# Replacements in an antibody Fv modeled against a bacterial cupin domain protein

Target, a bacterial cupin domain protein: MQRDQLTFRNGFRLSIANQRSQAAVMVIPPGSSEGGPDNDHRASDQWLYVVEGTGAAIVNGHRYPLKPGAIILIERGDRHELKATGRSPLKTVNLYVPPAFEDKDTPRPAGMSSQRP

Starting Fv: VH: QVQLQQSGPRLVRPSQTLSLTCAISGDSITSFFAAWSWIRQSPSRGLEWLGRTYVDSDGDNDYAVSVKSRITVNPDTSRNQFTLQLNSVTPEDTALYYCARRRGGHFPGGAFVFHYWGQGTLVTVSS VL: QSALTQPASVSGSPGQSITISCTGTSSEVSSYGYINWYQQHPDKAPKVLLYENSKRPSGVSSRFSGSKSGNTASLTISGLQAEDQADYHCSSKAKGTGAVFGGGTKLTVL

This is the structural model for those sequences.
């Protein structure tokens, strides 16, 4: 069993994980964005839940509004960008299935180094 | 367009501290997921990553093992710049020093992909 | 002493294709294999050419392509042009510590 008490300061922060899934917090300050048109997780789906704030997800060029209680599934290979459009930070909880990161700066290469696994 | 402008002395005496500044325009040092690095280049060692700092991130500064005991990288948010301090320099620290920044966002390998570079500052360590 | 080994030089004629290799030879290099490539003209800062083995930033010609097999990455330049004459550096995330760079390859266009 693992547990954590999440804090929602600006930035990206890994939480608990096992071999099958990984939790993280992403908090985007007002007027800022995360990701871009070539941002994807090649081998992990990303579940994103909005705890607080308002914003938008741009997924494969399509814009989707975000507000508290929104949940989205960004599938592996989906190119995505997240924007905080309100006056407060966009606070999100994220689940990567399978885990996408070794640490906050080091993506797991889920078959990237072995493009032919 | 992000631009990185370097400044600092070009001659430093052995045992002194090398101090360089990288001023940022076209972006904020608090830019989300930005990591601000120093890299140097010499004929004998080629390109050598020295360290980085984060602002508005949950990460600690990260330094190369070869210089970890002597290096500090500091952000200065009020001036939109960051600095390198390298203590106790020797002639082996003579190099062309660059500041660099990655593109924003989370992507595989992104932490150490340097999309923006300063113009370089050749620093000579000699008596 | 670099964890990434590149040939010191390569050469080719205009219009040809050339390949520059980058091989990881140290346990300090992440075997997960995100290799990046930089082009550096004389007296200029490096410019990212490819990242994540094969992805091109906006504005980089499709003549530049990359691949990786095992611990060896390859940069291929097709339709070689005079302005491709430069130094080429590969880099990777080191396991546990920052970035590492290859020793560099000087490309001469004959």
């Amino acid at each position: 069993m693992q547990r954590d008490q999440l804090t929602f300061r600006n930035g990206f922060r890994l939480s608990i994980a096992n071999q099958r899934s990984q939790a993280a917090v992403m908090v985007i300050p007002p007027g800022s964005s995360e990701g871009g048109p070539d941002n994807d997780h090649r081998a992990s789906d990303q579940w994103l839940y909005v705890v607080e704030g308002t914003g938008a997800a741009i997924v494969n060029g399509h814009r989707y509004p975000l507000k508290p209680g929104a949940i989205i599934l960004i599938e592996r290979g989906d190119r995505h960008e997240l924007k905080a459009t309100g006056r407060s930070p966009l606070k999100t909880v994220n689940l990567y299935v399978p885990p996408a990161f070794e640490d906050k700066d080091t993506p797991r290469p889920a078959g990237m180094s072995s493009q032919r696994p | 367009q992000v631009q990185l402008q370097q400044s600092g002395p070009r001659l430093v005496r052995p045992s002194q501290t090398l101090s360089l500044t990288c001023a940022i325009s076209g972006d904020s040092i608090t830019s989300f997921f930005a990591a601000w690095s120093w890299i140097r280049q010499s004929p004998s060692r080629g390109l050598e990553w020295l360290g980085r700092t984060y602002v508005d991130s949950d990460g600690d500064n990260d330094y190369a093992v070869s210089v970890k005991s002597r290096i500090t990288v500091n952000p200065d948010t009020s001036r939109n710049q960051f600095t390198l301090q390298l203590n106790s320099v020797t002639p082996e620290d003579t190099a062309l020093y660059y500041c660099a920044r990655r593109r924003g966002g989370h992507f595989p390998g992104g932490a150490f992909v340097f999309h923006y570079w300063g113009q370089g500052t050749l620093v000579t360590v000699s008596s | 002493q670099s964890a990434l080994t590149q040939p010191a030089s390569v050469s080719g004629s205009p219009g040809q294709s050339i390949t520059i290799s980058c091989t990881g030879t140290s346990s300090e290099v992440s075997s997960y294999g995100y290799i990046n490539w930089y082009q550096q003209h004389p007296d200029k800062a490096p410019k990212v050419l490819l990242y994540e083995n094969s992805k091109r930033p906006s504005g980089v010609s499709s003549r530049f392509s990359g691949s990786k097999s095992g611990n060896t990455a390859s940069l291929t330049i097709s339709g070689l042009q005079a302005e491709d004459q430069a130094d080429y550096h590969c880099s990777s995330k080191a396991k546990g510590t920052g970035a590492v760079f290859g020793g560099g390859t000087k490309l001469t266009v004959l």

The starting Fv covers a largely hydrophobic patch around target F12, M26 and I28, bordered by E34, and a charged, proline-rich loop running from F101 to P109. VH covers the patch, and both chains meet the loop. All structures and binding effects here come from computation, and none has been tested by experiment.

Binder residues are marked VH or VL, and unmarked residues belong to the target. Numbering is sequential along each chain. Each variant is built on and compared with the current lead, initially the starting Fv.

## VH H106S, P108D, A111G and VL N53T

In CDR-H3, VH H106 rests against F12 and F101, and VH P108 against P107. VH A111 and VL N53 have no consistent target contact.

Predicted binding is essentially unchanged, and the variant is set aside. In a shifted pose, VH S106 meets G35, VH D108 grazes N39 and P107, and VH G111 brushes D105. VH F107 takes over the contacts with F12 and F101, which may offset the loss of the histidine.

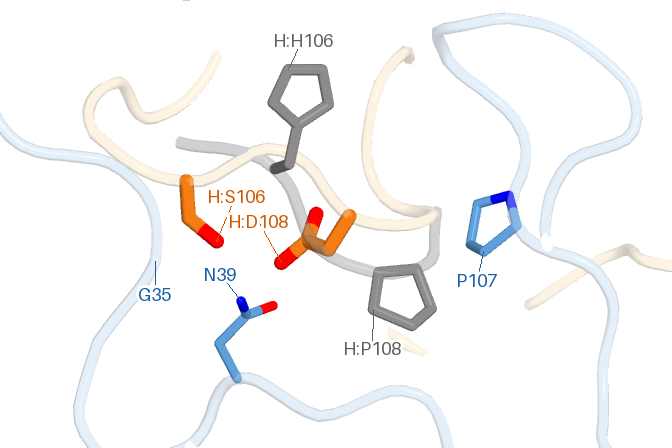
VH H106S and P108D near G35, N39 and P107, with the old binder overlaid on the new pose (old side chains gray, new ones orange, target residues blue). Only one of the repeated predictions is pictured each time, with dashes for its possible hydrogen bonds; the text goes by what most predictions agree on, which may be fewer bonds.

## VL G33V and Y51R

VL G33 in CDR-L1 has no regular partner, while the framework residue VL Y51 hydrogen-bonds to D38.

The variant scores level with the current lead, which stays. VL V33 reaches P109, VL R51 forms a salt bridge with D38, and VL K93 gains a hydrogen bond to T106. Trading one polar link to D38 for another may bring little net benefit.

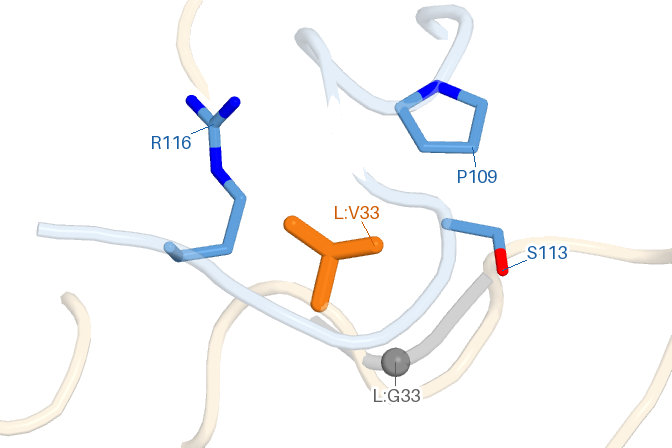
VL G33V with P109, S113 and R116.

## VH F33L and A111G

VH F33 in CDR-H1 lies against F12, M26 and E34. VH A111 makes no lasting contact.

Predicted affinity increases, and both replacements enter the current lead. The pose shifts, leaving VH L33 only skimming M26 and E34 and VH G111 brushing D105. VH F32 gains contact with target S32, and VL Y32 with E102. Less bulk may let the Fv settle more favorably, but neither replacement is tested alone.

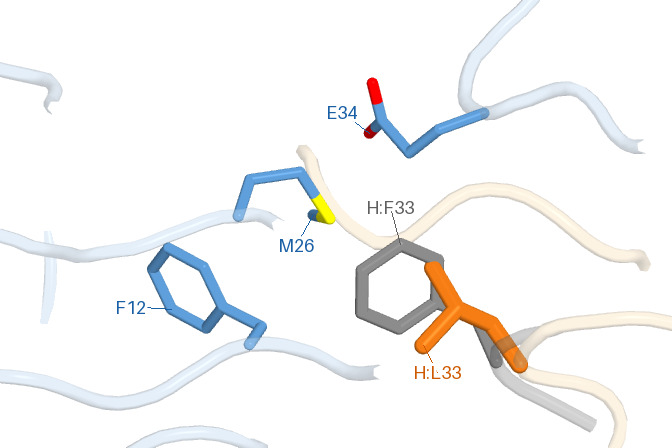
VH F33L with F12, M26 and E34.

## VH H106S and F107L

VH H106 now contacts F12, E34 and F101. VH F107 lies against F12, M26 and E34, and its backbone hydrogen-bonds to N39.

Predicted affinity holds about steady, so neither replacement is kept. VH S106 only grazes G35, and VH L107 sits against N39. Both leave F12, while VH P108 picks up M26, possibly compensating.

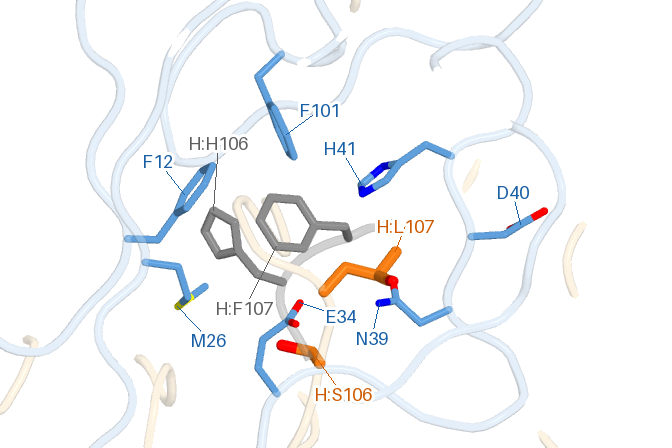
VH F107L and H106S with F12, M26, E34, N39 and F101.

## VH D60E, F107I and VL S31K, P57A

VH F107 again starts against F12, M26 and E34. VL S31 lightly touches M112, while VH D60 and VL P57 have no stable target contacts.

Together the replacements are predicted to stabilize the complex, and all are carried forward. VH I107 keeps those hydrophobic-patch contacts, adds F101, and moves its backbone hydrogen bond from N39 to E34. VL K31 grazes P109, and VH E60 and VL A57 remain without partners. The branched isoleucine may fit the patch better, though the loss of a like-charge approach between VL K55 and target R42 could also contribute.

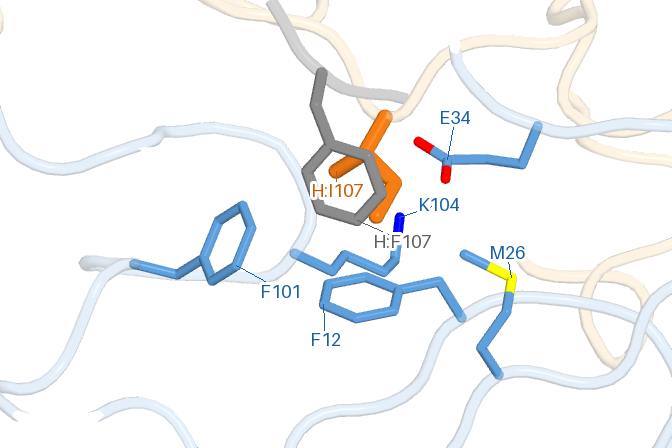
VH F107I with F12, M26, E34 and F101, the old binder overlaid on the new pose.

## VH E60Y and H106T

VH E60 in CDR-H2 has no steady partner, and VH H106 now rests on G35.

Predicted binding is reduced, and the pair is dropped. VH Y60 reaches P107 and R108, while VH T106 contacts F12 and F101 and hydrogen-bonds to E34. However, the pose shifts, and VH R52 and VH R102 lose their salt bridges to D105. Those losses may outweigh the new contacts.

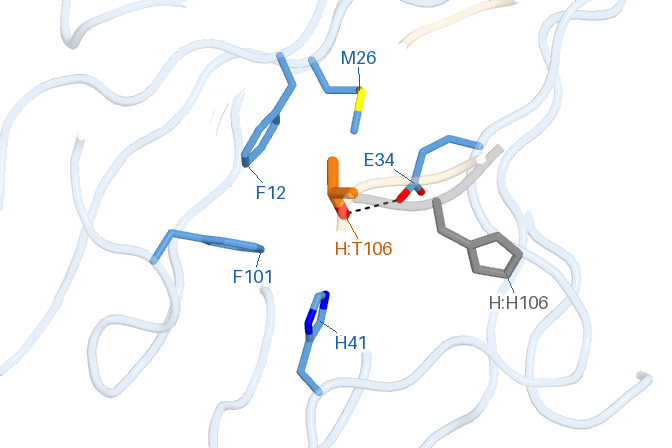
VH H106T with F12, E34 and F101, the old binder overlaid on the new pose.

## VH F32N and I107A

VH F32 in CDR-H1 spreads across G11, M26 through P29, S32 and E34. VH I107 contacts F12, M26, E34 and F101.

Predicted affinity decreases sharply, and the current lead stands. The Fv cannot be placed reliably, so its new contacts are unknown. A polar asparagine and a small alanine probably cover the hydrophobic patch poorly, though their effects cannot be separated.

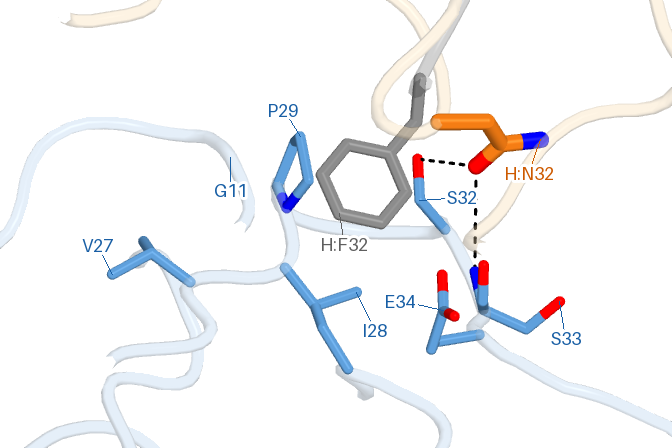
VH F32N with G11, V27, I28, P29 and E34.

## VH H106S and P108W

VH H106 rests on G35, and VH P108 only skims the loop from K104 to P107.

This variant scores far above the current lead and replaces it. VH W108 hydrogen-bonds to E34 and nestles among N39, H41, H80, Y96, A100 and F101. VH S106 lightly touches E34, G35 and N39. The indole plausibly fills an aromatic pocket that proline does not reach, while offering an NH to the glutamate. The serine's share is unresolved, since it never appears as the only replacement.

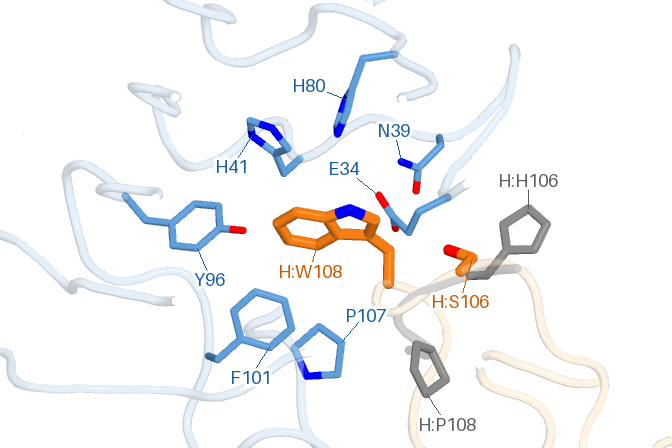
VH P108W and H106S with E34, N39, H41, H80, Y96 and F101.

## VH S57T and VL G33Y

VH S57 in CDR-H2 brushes N10 and G11, and VL G33 has no consistent contact.

There is little change in predicted affinity, and the variant is not retained. VH T57 grazes N10, while VL Y33 lies against E102 and T106 and hydrogen-bonds to E102. Meanwhile VL Y32 loses its packing against E102, and VL Y34 its hydrogen bond to the P107 backbone. The added tyrosine seems to gain at its neighbors' expense.

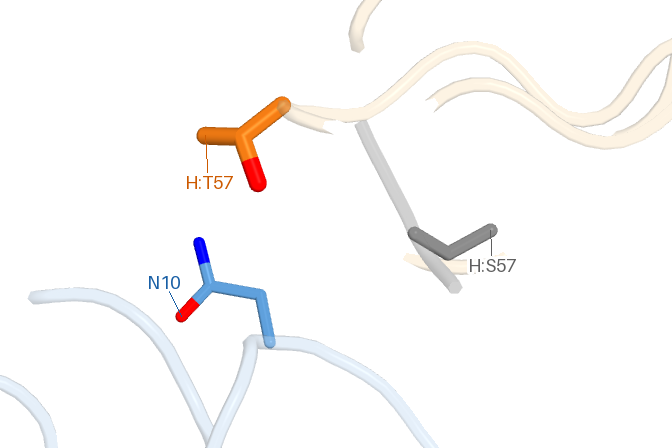
VH S57T beside N10, the old binder overlaid on the new pose.

## VH Y54R, D58T, G59A and G110K

In CDR-H2, VH Y54 grazes K104 and D105, VH D58 rests against R9, and VH G59 has no regular partner. VH G110 in CDR-H3 skims D105 and P107.

The set is predicted to destabilize the complex strongly and is discarded. In a shifted pose, VH R54 sits near the likewise positive K104, which VH T58 also brushes, and VH K110 forms a salt bridge with D40. VH G111 and VH F112 lose their hold on D105, and VH D56 its hydrogen bond to N10. Charge repulsion and a disturbed CDR-H3 are both plausible causes.

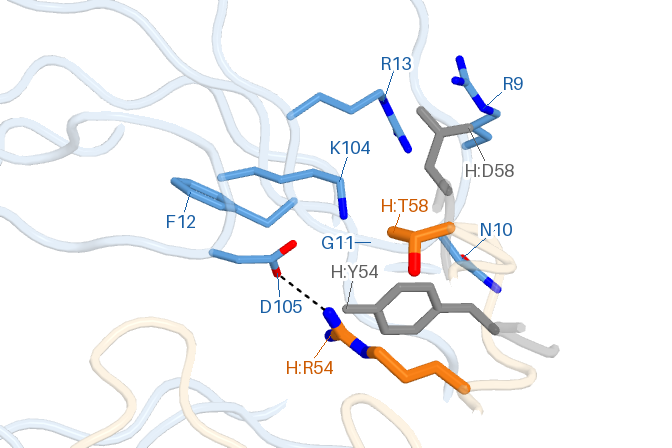
VH D58T and Y54R with R9, N10, K104 and D105.

## VH F32L, F112R and VL Y34L, K93Y

VH F32 covers G11, M26, I28, P29 and S32, and VH F112 touches D105. VL Y34 lies against P107 and hydrogen-bonds to its backbone. VL K93 in CDR-L3 forms a salt bridge with D103 and contacts D105 and T106.

Predicted binding is greatly reduced, and nothing is carried forward. No dependable pose emerges. Removing aromatic rings and a salt bridge together probably loosens the hold on both patch and loop, but no single replacement can be blamed.

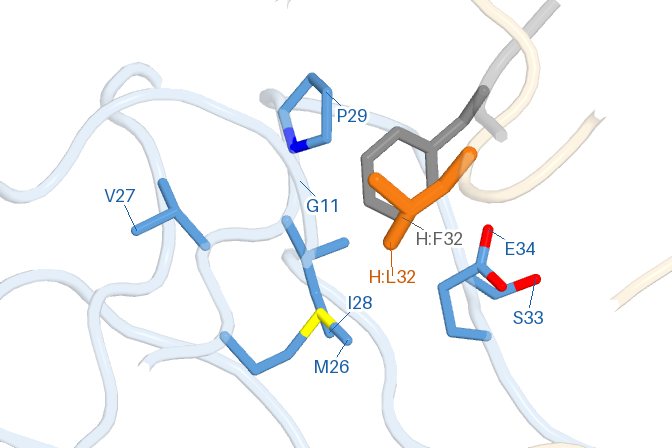
VH F32L with G11, M26, I28 and P29.

## VH F32Y, S57D, S106I and G110S

VH F32 sits on the patch around M26 and I28. The others make only light contact: VH S57 with N10 and G11, VH S106 with E34, G35 and N39, and VH G110 with D105 and P107.

The variant scores far below the current lead and is dropped. Its pose is too uncertain for contacts to explain why. A hydroxyl on the hydrophobic patch or crowding in CDR-H3 might be responsible.

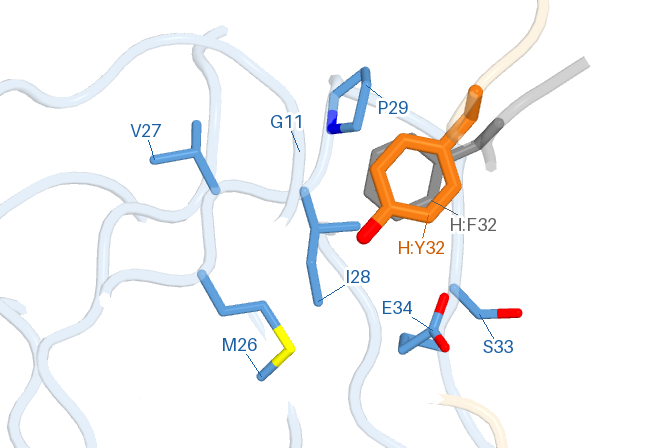
VH F32Y with G11, M26, I28 and P29.

## VH W108P and G111A

Both replacements restore starting residues. VH W108 occupies the pocket lined by H41, H80 and Y96, and VH G111 shares a backbone-to-backbone hydrogen bond with D105.

Predicted affinity decreases steeply, so the current lead stays. VH P108 contacts F12 in place of the pocket, and VH A111 touches D105 without the hydrogen bond. The emptied pocket is a likely cause, although the alanine may add to the cost.

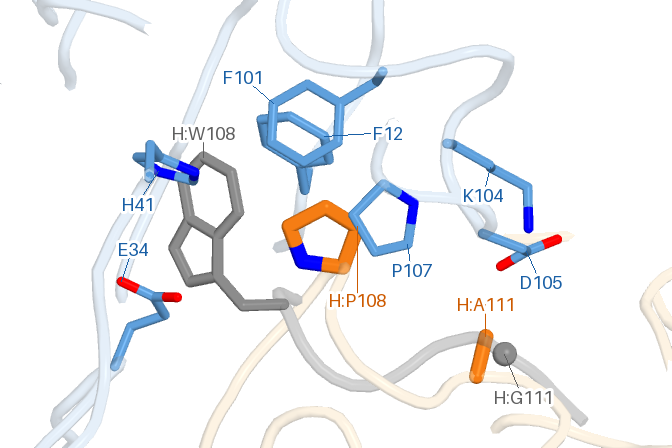
VH W108P and G111A with F12, E34, H41, F101 and D105.

## VH L33T and S106F

VH L33 rests against E34, and VH S106 brushes E34, G35 and N39.

A large drop in predicted binding follows, and neither replacement is kept. VH T33 has no lasting contact. VH F106 reaches G11 and F12 and makes a backbone hydrogen bond to E34, but VH W108 loses Y96 and A100. The bulky ring may pull the tryptophan partly out of its pocket, and the missing leucine contact could also matter.

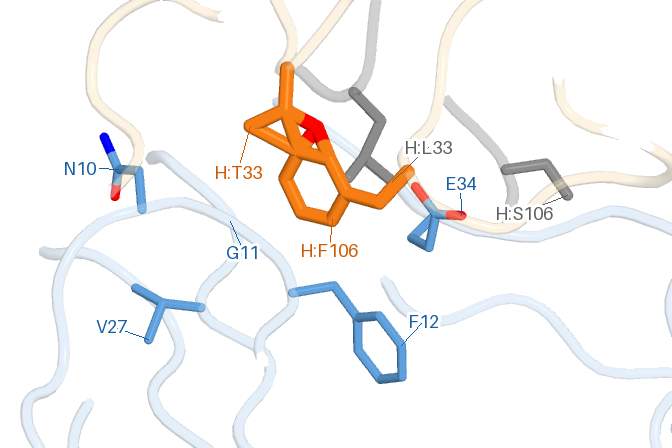
VH S106F and L33T with G11, F12 and E34, the old binder overlaid on the new pose.

## The final design

The best design is the variant that introduces VH H106S and P108W. It also carries VH F33L, D60E, F107I and A111G, and VL S31K and P57A. Its predicted binding is far better than that of the starting Fv, and its interface is modeled with confidence.

Final Fv: VH: QVQLQQSGPRLVRPSQTLSLTCAISGDSITSFLAAWSWIRQSPSRGLEWLGRTYVDSDGENDYAVSVKSRITVNPDTSRNQFTLQLNSVTPEDTALYYCARRRGGSIWGGGFVFHYWGQGTLVTVSS VL: QSALTQPASVSGSPGQSITISCTGTSSEVSKYGYINWYQQHPDKAPKVLLYENSKRASGVSSRFSGSKSGNTASLTISGLQAEDQADYHCSSKAKGTGAVFGGGTKLTVL

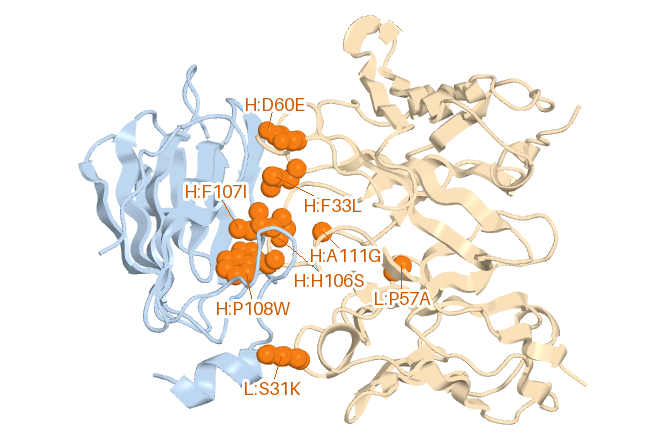
The whole final complex, with the target pale blue, the binder pale orange and side chains that differ from the start as orange spheres.

## What this target wants from a binder

The predictions favor an interface built around VH. A tryptophan at VH 108 fills the pocket of H41, H80, Y96 and F101 and bonds to E34. An isoleucine at VH 107 covers F12 and M26, and a phenylalanine at VH 32 lies over M26, I28 and P29. The favored neighbors are modest in size: serine at VH 106, leucine at VH 33 and glycine at VH 110 and 111.

Along the target loop, the models favor polar partners. VH R52 and the VH G111 backbone engage D105, VL K93 pairs with D103, and VL Y32 and VL Y34 hydrogen-bond to E102 and the P107 backbone, respectively.

The predictions argue against replacing VH F32 or VH W108, shrinking VH 107 to alanine, putting a bulky hydrophobic residue at VH 106, or adding positive charge near K104. Each warning rests on combined replacements. New contacts at the rim bring little predicted gain when they displace existing ones.